Fitting a nanobody to the Cyn operon transcriptional activator

This site on the Cyn operon transcriptional activator, a protein from Pseudomonadota, poses a problem of mixed chemistry. Nonpolar helical surface lies alongside acidic and basic side chains and a short loop with accessible backbone. A binder has to cover the greasy parts without leaving the polar groups short of partners. All structures and binding effects described here are computed, and none has been measured.

Target sequence: MERLKRMSVFAKVVELGSFTAAARQLQMSVSSISQTVAKLEDDLQVKLLNRSTRSLGLTEAGKIYYQGCRRMLYEAPGGA

Starting nanobody: EVQLVESGGGLVQAGGSLRLSCVASGIIIERNVMAWYRQPPGNERDWVATIVGSRTLYADSVKGRFTVSRDNAKNTLYLQMNSLEPEDTATYYCWDTLNNIWGQGTLVTVSS

Predicted starting complex, target first:
């Protein structure tokens, strides 16, 4: 349950390209969004996002994980 | 149906080597974030390694001794374990992080 919520938050950040935009849409604080993504990265032991003062980017792992999240959240069960 | 089947465990003397395999079905391991964990007797599962895309990451306790890899054609994840120590004794599990599916585990016992 908590895991699927974290995956959904991460997916929204990626879709909107912004922690601030995701925070607005999900009615969460930016701090809460950031902590949720950090917890997910900690559970996986890999960084999914590169953050800089100017932009938000996906790592290679982030791209792969995002595509997987989309399949699980929006697609048929059984994966691929 | 997602299934993960680990194999390759056994008894080995300290300083020895083993290669563990995890054969996956129902997923494409190349498209997932996959991990190895281990559970020493009487303890909780500890992270060993993660593989995703071209990245491999390792726990400090195994760096330089263990190597994770995959064979995409066989949809199989490997853990090469060298310079084994008695502290490496554990049941080793592969983990599909997206579906939250664990294999049954394979026991590695390292004797002194």

Residues are numbered sequentially along each chain, with no antibody numbering scheme. In the starting model, the nanobody's CDR1 reaches target R71 and Y65. CDR2 meets the target's L44 and V46 and its helical residues E60, A61 and I64, while CDR3 lies against target R3, L44, Y65 and G68. Every change is made in the binder, and each variant is compared with the baseline, the best design up to that point.

Would you expect S54→E/L98→D to help this binder engage the target? Prediction: No, it should greatly hinder engagement, and the baseline stays. Binder S54 in CDR2 hydrogen-bonds to target E60, and L98 in CDR3 rests on target Y65 and G68. The variant has no reliable bound model. An acid facing E60 and a charge on a nonpolar patch are both plausible liabilities, but their effects cannot be separated.

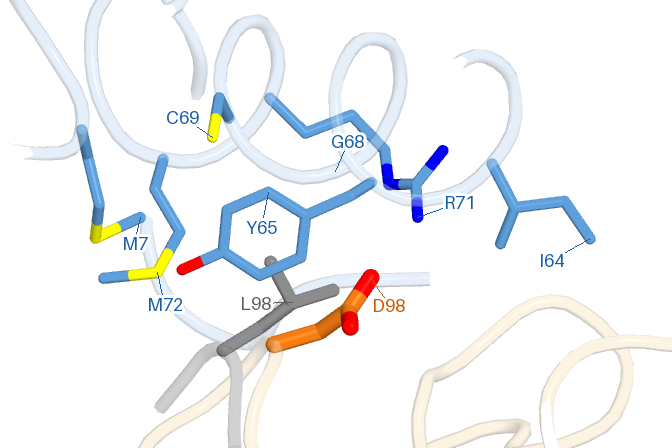
L98→D laid onto the earlier pose near target Y65, G68 and M72, with the old side chain gray, the new one orange and target residues blue. Throughout, dashed lines are the polar contacts of just the one model drawn; a bond that most other predictions lack is treated as absent in the text.

Does R55→T raise, lower or preserve predicted binding? Prediction: It raises it, and this variant becomes the baseline. The CDR2 arginine only grazes target E60, despite their opposite charges, whereas threonine hydrogen-bonds to it. Binder L98 also gains contact with target C69 and M72. A short, well-placed polar group seems to serve E60 better than a long, flexible cation.

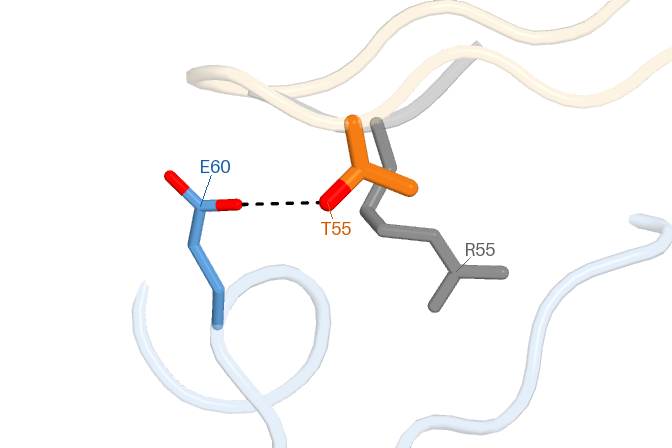
R55→T beside target E60.

Does R31→Q represent an improvement in predicted binding? Prediction: No, binding is about the same, so R31 stays. This CDR1 arginine makes a backbone hydrogen bond to target R71 while holding a like charge near it. Glutamine removes the charge and keeps the bond, which suggests that the repulsion costs little.

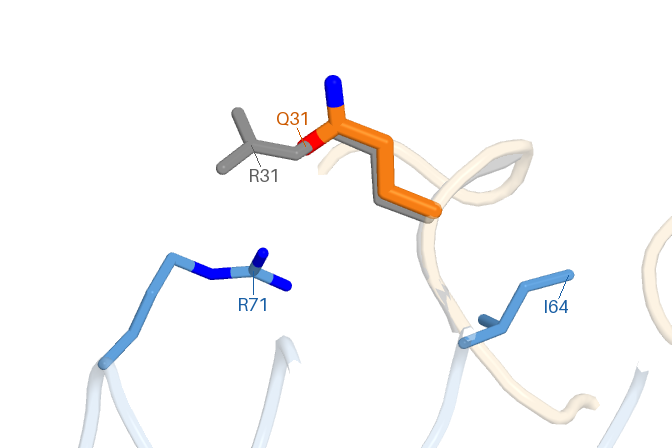
R31→Q near target I64 and R71.

Could you check whether R31→L/V33→I gives the target a stronger partner in the model? Prediction: No, a roughly equivalent one, and neither change is kept. In CDR1, L31 loses the hydrogen bond to target R71 and only brushes R71 and I64. I33 sits against target Y65 as valine does. The bond at position 31 may be dispensable, though the second change could mask its loss.

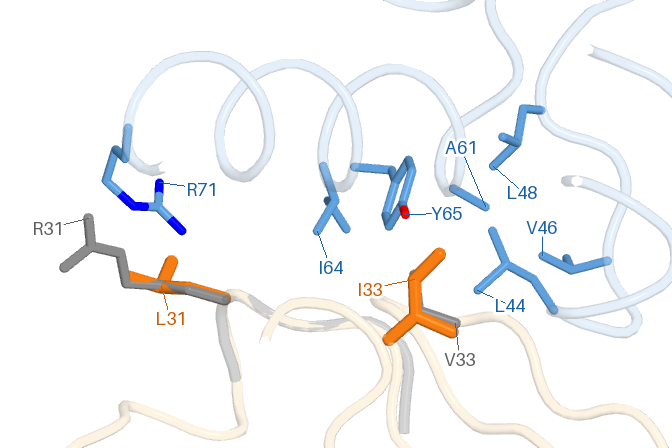
R31→L/V33→I near target I64, Y65 and R71.

Would swapping the baseline for the L98→F variant improve our hit? Prediction: No, it is a setback, so leucine stays. Binder L98 lies against target M7, Y65, G68, C69 and M72. Phenylalanine keeps the first three but loses C69 and M72. Both side chains are hydrophobic, so the likely difference is shape, with a flat ring fitting less well than a branched chain.

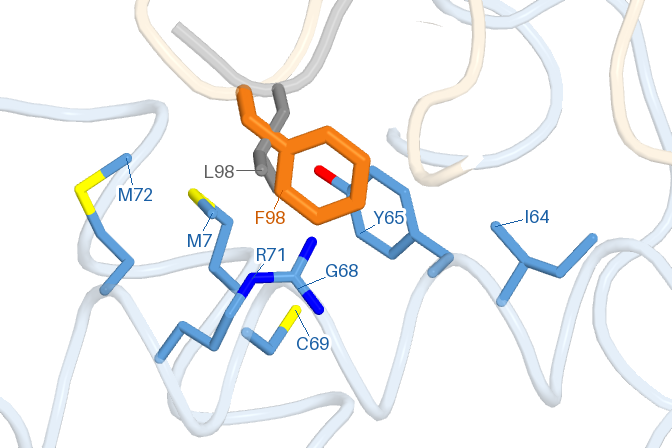
L98→F among target M7, Y65, G68, C69 and M72.

Should T50→S/L98→M help the binder engage the target? Prediction: No, engagement should suffer badly, and the baseline holds. In CDR2, serine preserves threonine's hydrogen bond to the backbone of target L44. Methionine keeps most of leucine's contacts but loses target M72. That modest difference does not explain so large a drop, and neither change can be singled out.

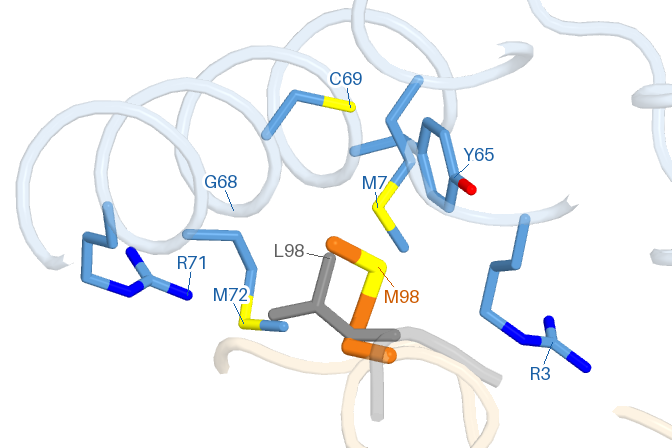
L98→M among target M7, Y65, G68, C69 and M72.

Indicate whether L57→E raises, lowers or preserves predicted binding. Prediction: It lowers it sharply, and the change is dropped. Binder L57 in CDR2 leans on V46 in the target's loop, and with glutamate the complex cannot be modelled with confidence. A carboxylate probably pays heavily to shed water beside a valine and backbone carbonyls.

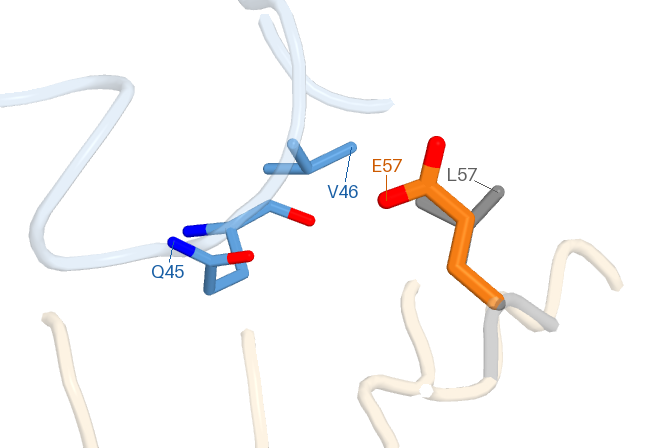
L57→E laid onto the earlier pose beside target Q45 and V46.

Is T97→V/L98→F an improvement in modelled binding? Prediction: No, a large regression, leaving the baseline in place. Binder T97 in CDR3 makes a backbone hydrogen bond to target R3 and touches target L44, next to L98 on its nonpolar patch. No dependable pose emerges for the variant. L98→F alone does less harm, so replacing threonine's hydroxyl with a methyl appears to add to the damage.

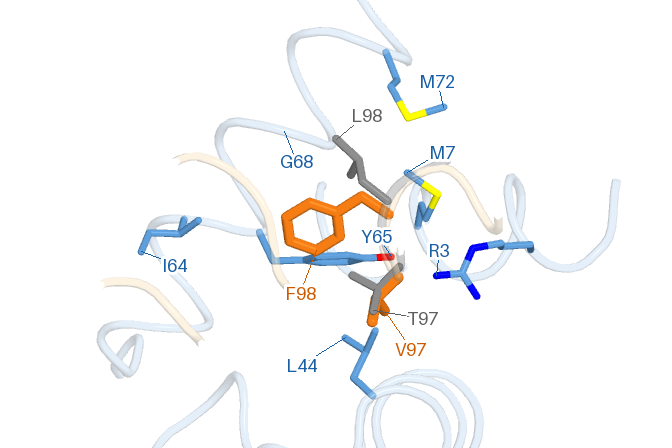
T97→V/L98→F laid onto the earlier pose near target R3, L44, Y65 and M72.

Can you check whether G53→D/L98→Y makes a stronger predicted partner? Prediction: No, a much weaker one, and both changes are discarded. Binder G53 in CDR2 lies just within reach of target E60 and I64, so aspartate could bring an acid near an acid. Tyrosine puts a ring where phenylalanine already fits less well than leucine. With no trustworthy pose, either explanation remains possible.

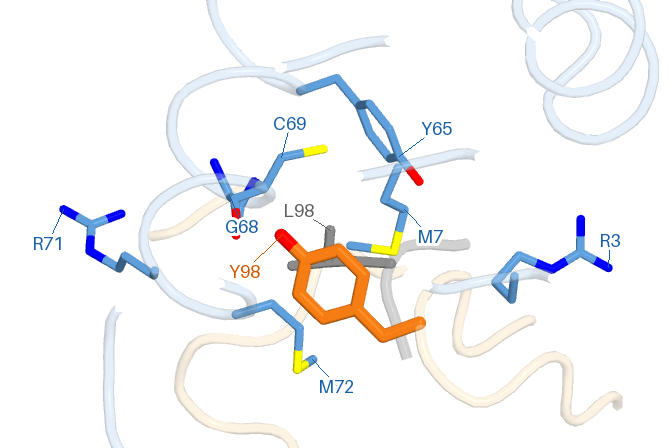
L98→Y near target M7, Y65, G68 and M72.

Would our hit improve if S54→N/T97→V replaced the baseline? Prediction: No, it is a major setback, and the baseline stands. The changes fall on binder S54, which hydrogen-bonds to target E60, and T97, which meets target R3 and L44. The variant's placement is uncertain. Asparagine can donate hydrogen bonds but has a different reach from serine, and valine is already suspect, so the cause is unresolved.

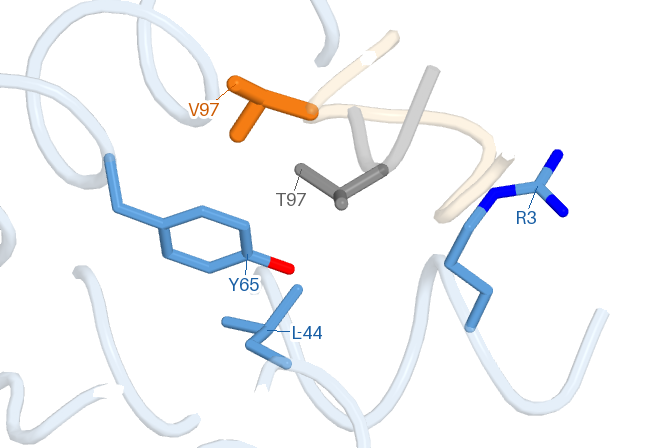
T97→V near target R3, L44 and Y65.

Would you expect T97→S to help the binder engage the target? Prediction: Yes, it should help, and it enters the baseline. Serine keeps the backbone hydrogen bond to target R3 and gives up threonine's contact with target L44. In CDR2, binder T55 gains a backbone hydrogen bond to target E60. Removing a methyl while keeping the hydroxyl may let the whole nanobody settle more favorably.

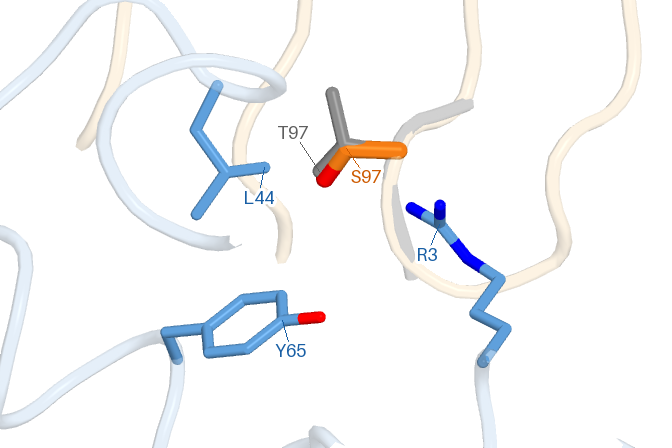
T97→S near target R3, L44 and Y65.

Does R31→N/V52→L raise, lower or preserve computed binding? Prediction: It lowers it greatly, so neither change is carried forward. Binder R31 touches and hydrogen-bonds to target R71, while V52 in CDR2 nestles against target A61 and I64. The variant yields no convincing complex. Since position 31 has tolerated other residues, crowding by the longer leucine is the likelier cause, though it is not tested alone.

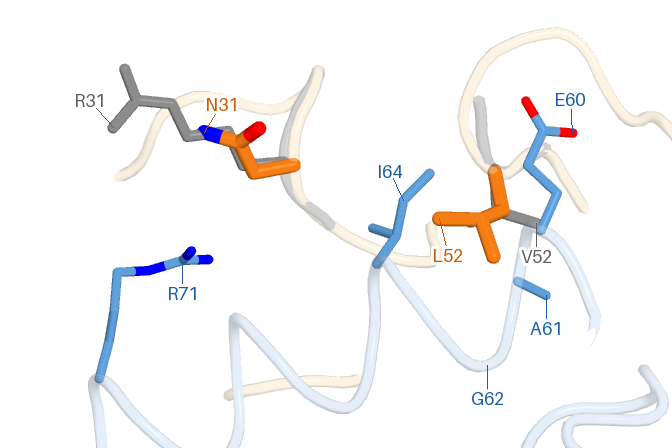
R31→N/V52→L laid onto the earlier pose near target A61, I64 and R71.

Does N99→H represent an improvement in predicted binding? Prediction: No, it is neither clearly better nor worse, and the baseline keeps N99. This CDR3 asparagine has only glancing contact with target M72. Histidine lays its ring against that methionine, but the added contact is evidently worth little by itself.

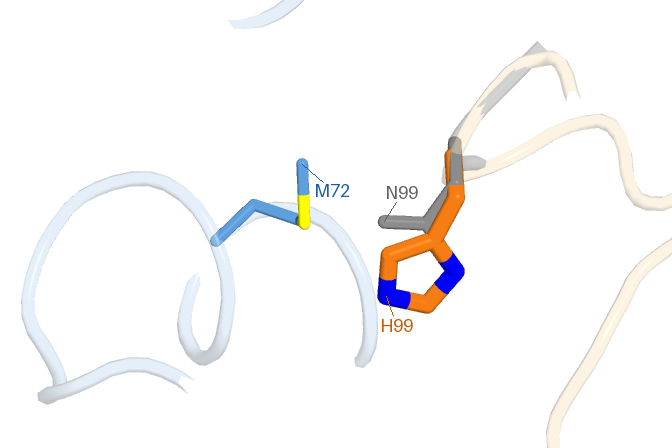
N99→H beside target M72.

Could you check whether L57→S/N99→H gives the target a stronger partner in the model? Prediction: Yes, a stronger one, and both changes join the baseline. Binder S57 trades leucine's contact with target V46 for a hydrogen bond to the backbone of target Q45, and H99 again rests on target M72. Because N99→H alone is neutral, the gain probably comes from serine, alone or in combination. Unlike glutamate, its small uncharged hydroxyl can donate a hydrogen bond to the loop.

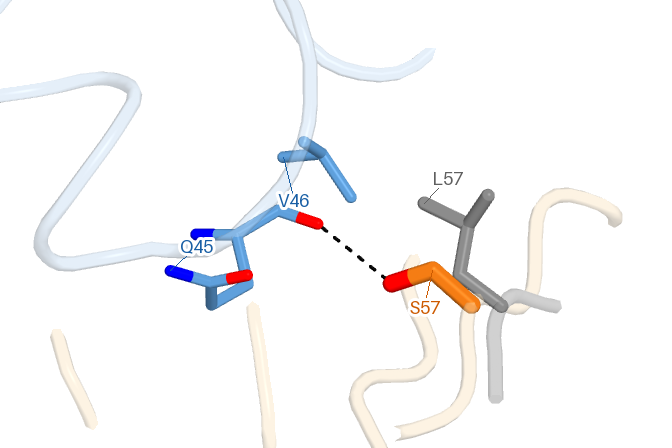
L57→S beside target Q45 and V46.

Would swapping the baseline for the S97→I variant improve our hit? Prediction: No, it is a setback, so serine stays. Isoleucine keeps the backbone bond to target R3 and adds contact with target L44. However, binder W95 loses its own contact with L44, and binder L98 loses target M72. Extra bulk at position 97 seems to displace its CDR3 neighbors, consistent with serine outperforming threonine.

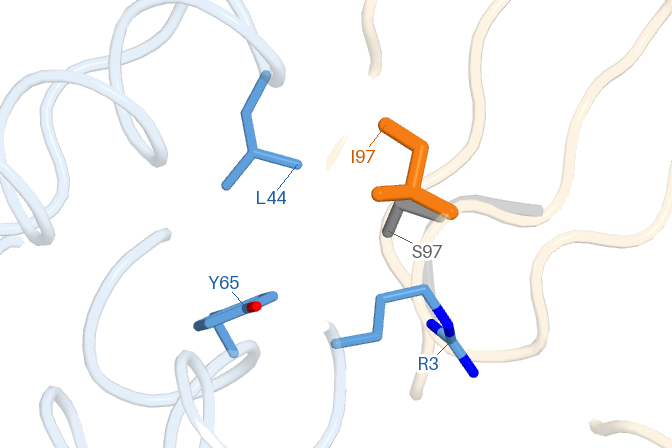
S97→I near target R3, L44 and Y65.

Should G53→L/S57→L help the binder engage the target? Prediction: No, it should hinder engagement severely, and the baseline is retained. Leucine at 57 cannot make serine's side-chain bond to the backbone of target Q45, and leucine at 53 adds bulk near target E60 and I64. No credible pose results. Earlier baselines accommodate L57, so suspicion falls on the loss of glycine, although this pair does not isolate it.

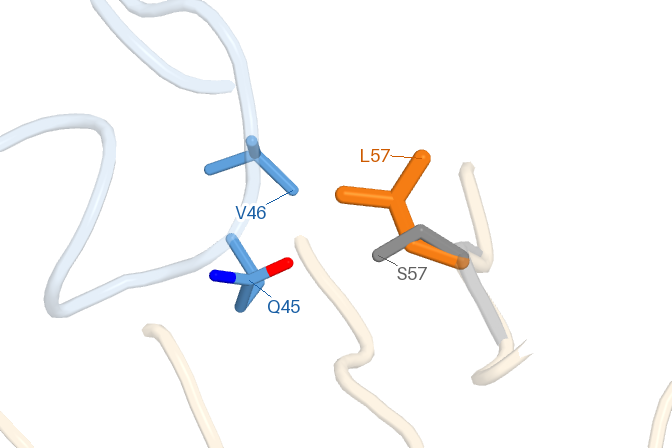
S57→L laid onto the earlier pose beside target Q45 and V46.

The best design overall carries R55→T/L57→S/T97→S/N99→H. It is predicted to bind far better than the starting nanobody, and its interface is modelled with confidence.

Final nanobody: EVQLVESGGGLVQAGGSLRLSCVASGIIIERNVMAWYRQPPGNERDWVATIVGSTTSYADSVKGRFTVSRDNAKNTLYLQMNSLEPEDTATYYCWDSLHNIWGQGTLVTVSS

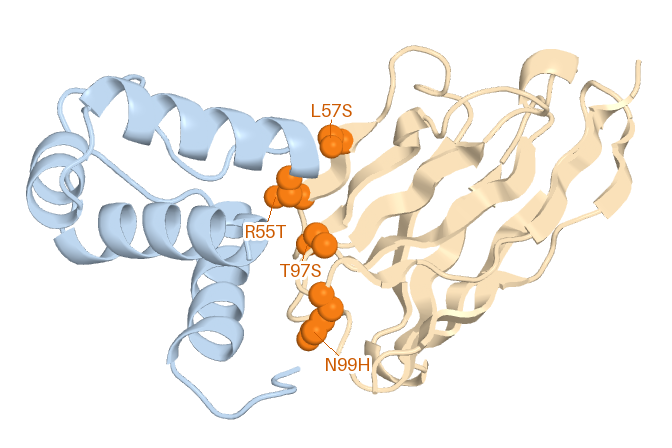
The final complex, with the target pale blue, the binder pale orange and side chains that differ from the start as orange spheres.

The predictions favor small hydroxyl-bearing side chains at this target's polar groups. Binder S54 and T55 hydrogen-bond to target E60, while T50 and S57 bond to the backbone of target L44 and Q45. At binder position 97, the bond to target R3 comes from the backbone, and serine is preferred, apparently because it leaves room for its neighbors.

On the nonpolar surface, the predictions favor a close fit over added size. Leucine is the best residue tried at binder position 98, against target Y65, G68 and M72. Binder V52 covers target V46, A61 and I64, and V33 and W95 rest on target L44. Binder positions 31 and 99 look more permissive.

The clearest things to avoid are an acid at binder position 57, phenylalanine at 98 and a larger hydrophobic side chain at 97. Acids near target E60, other replacements for L98 and extra bulk at binder positions 52 and 53 also look unfavorable, though that evidence comes only from paired changes.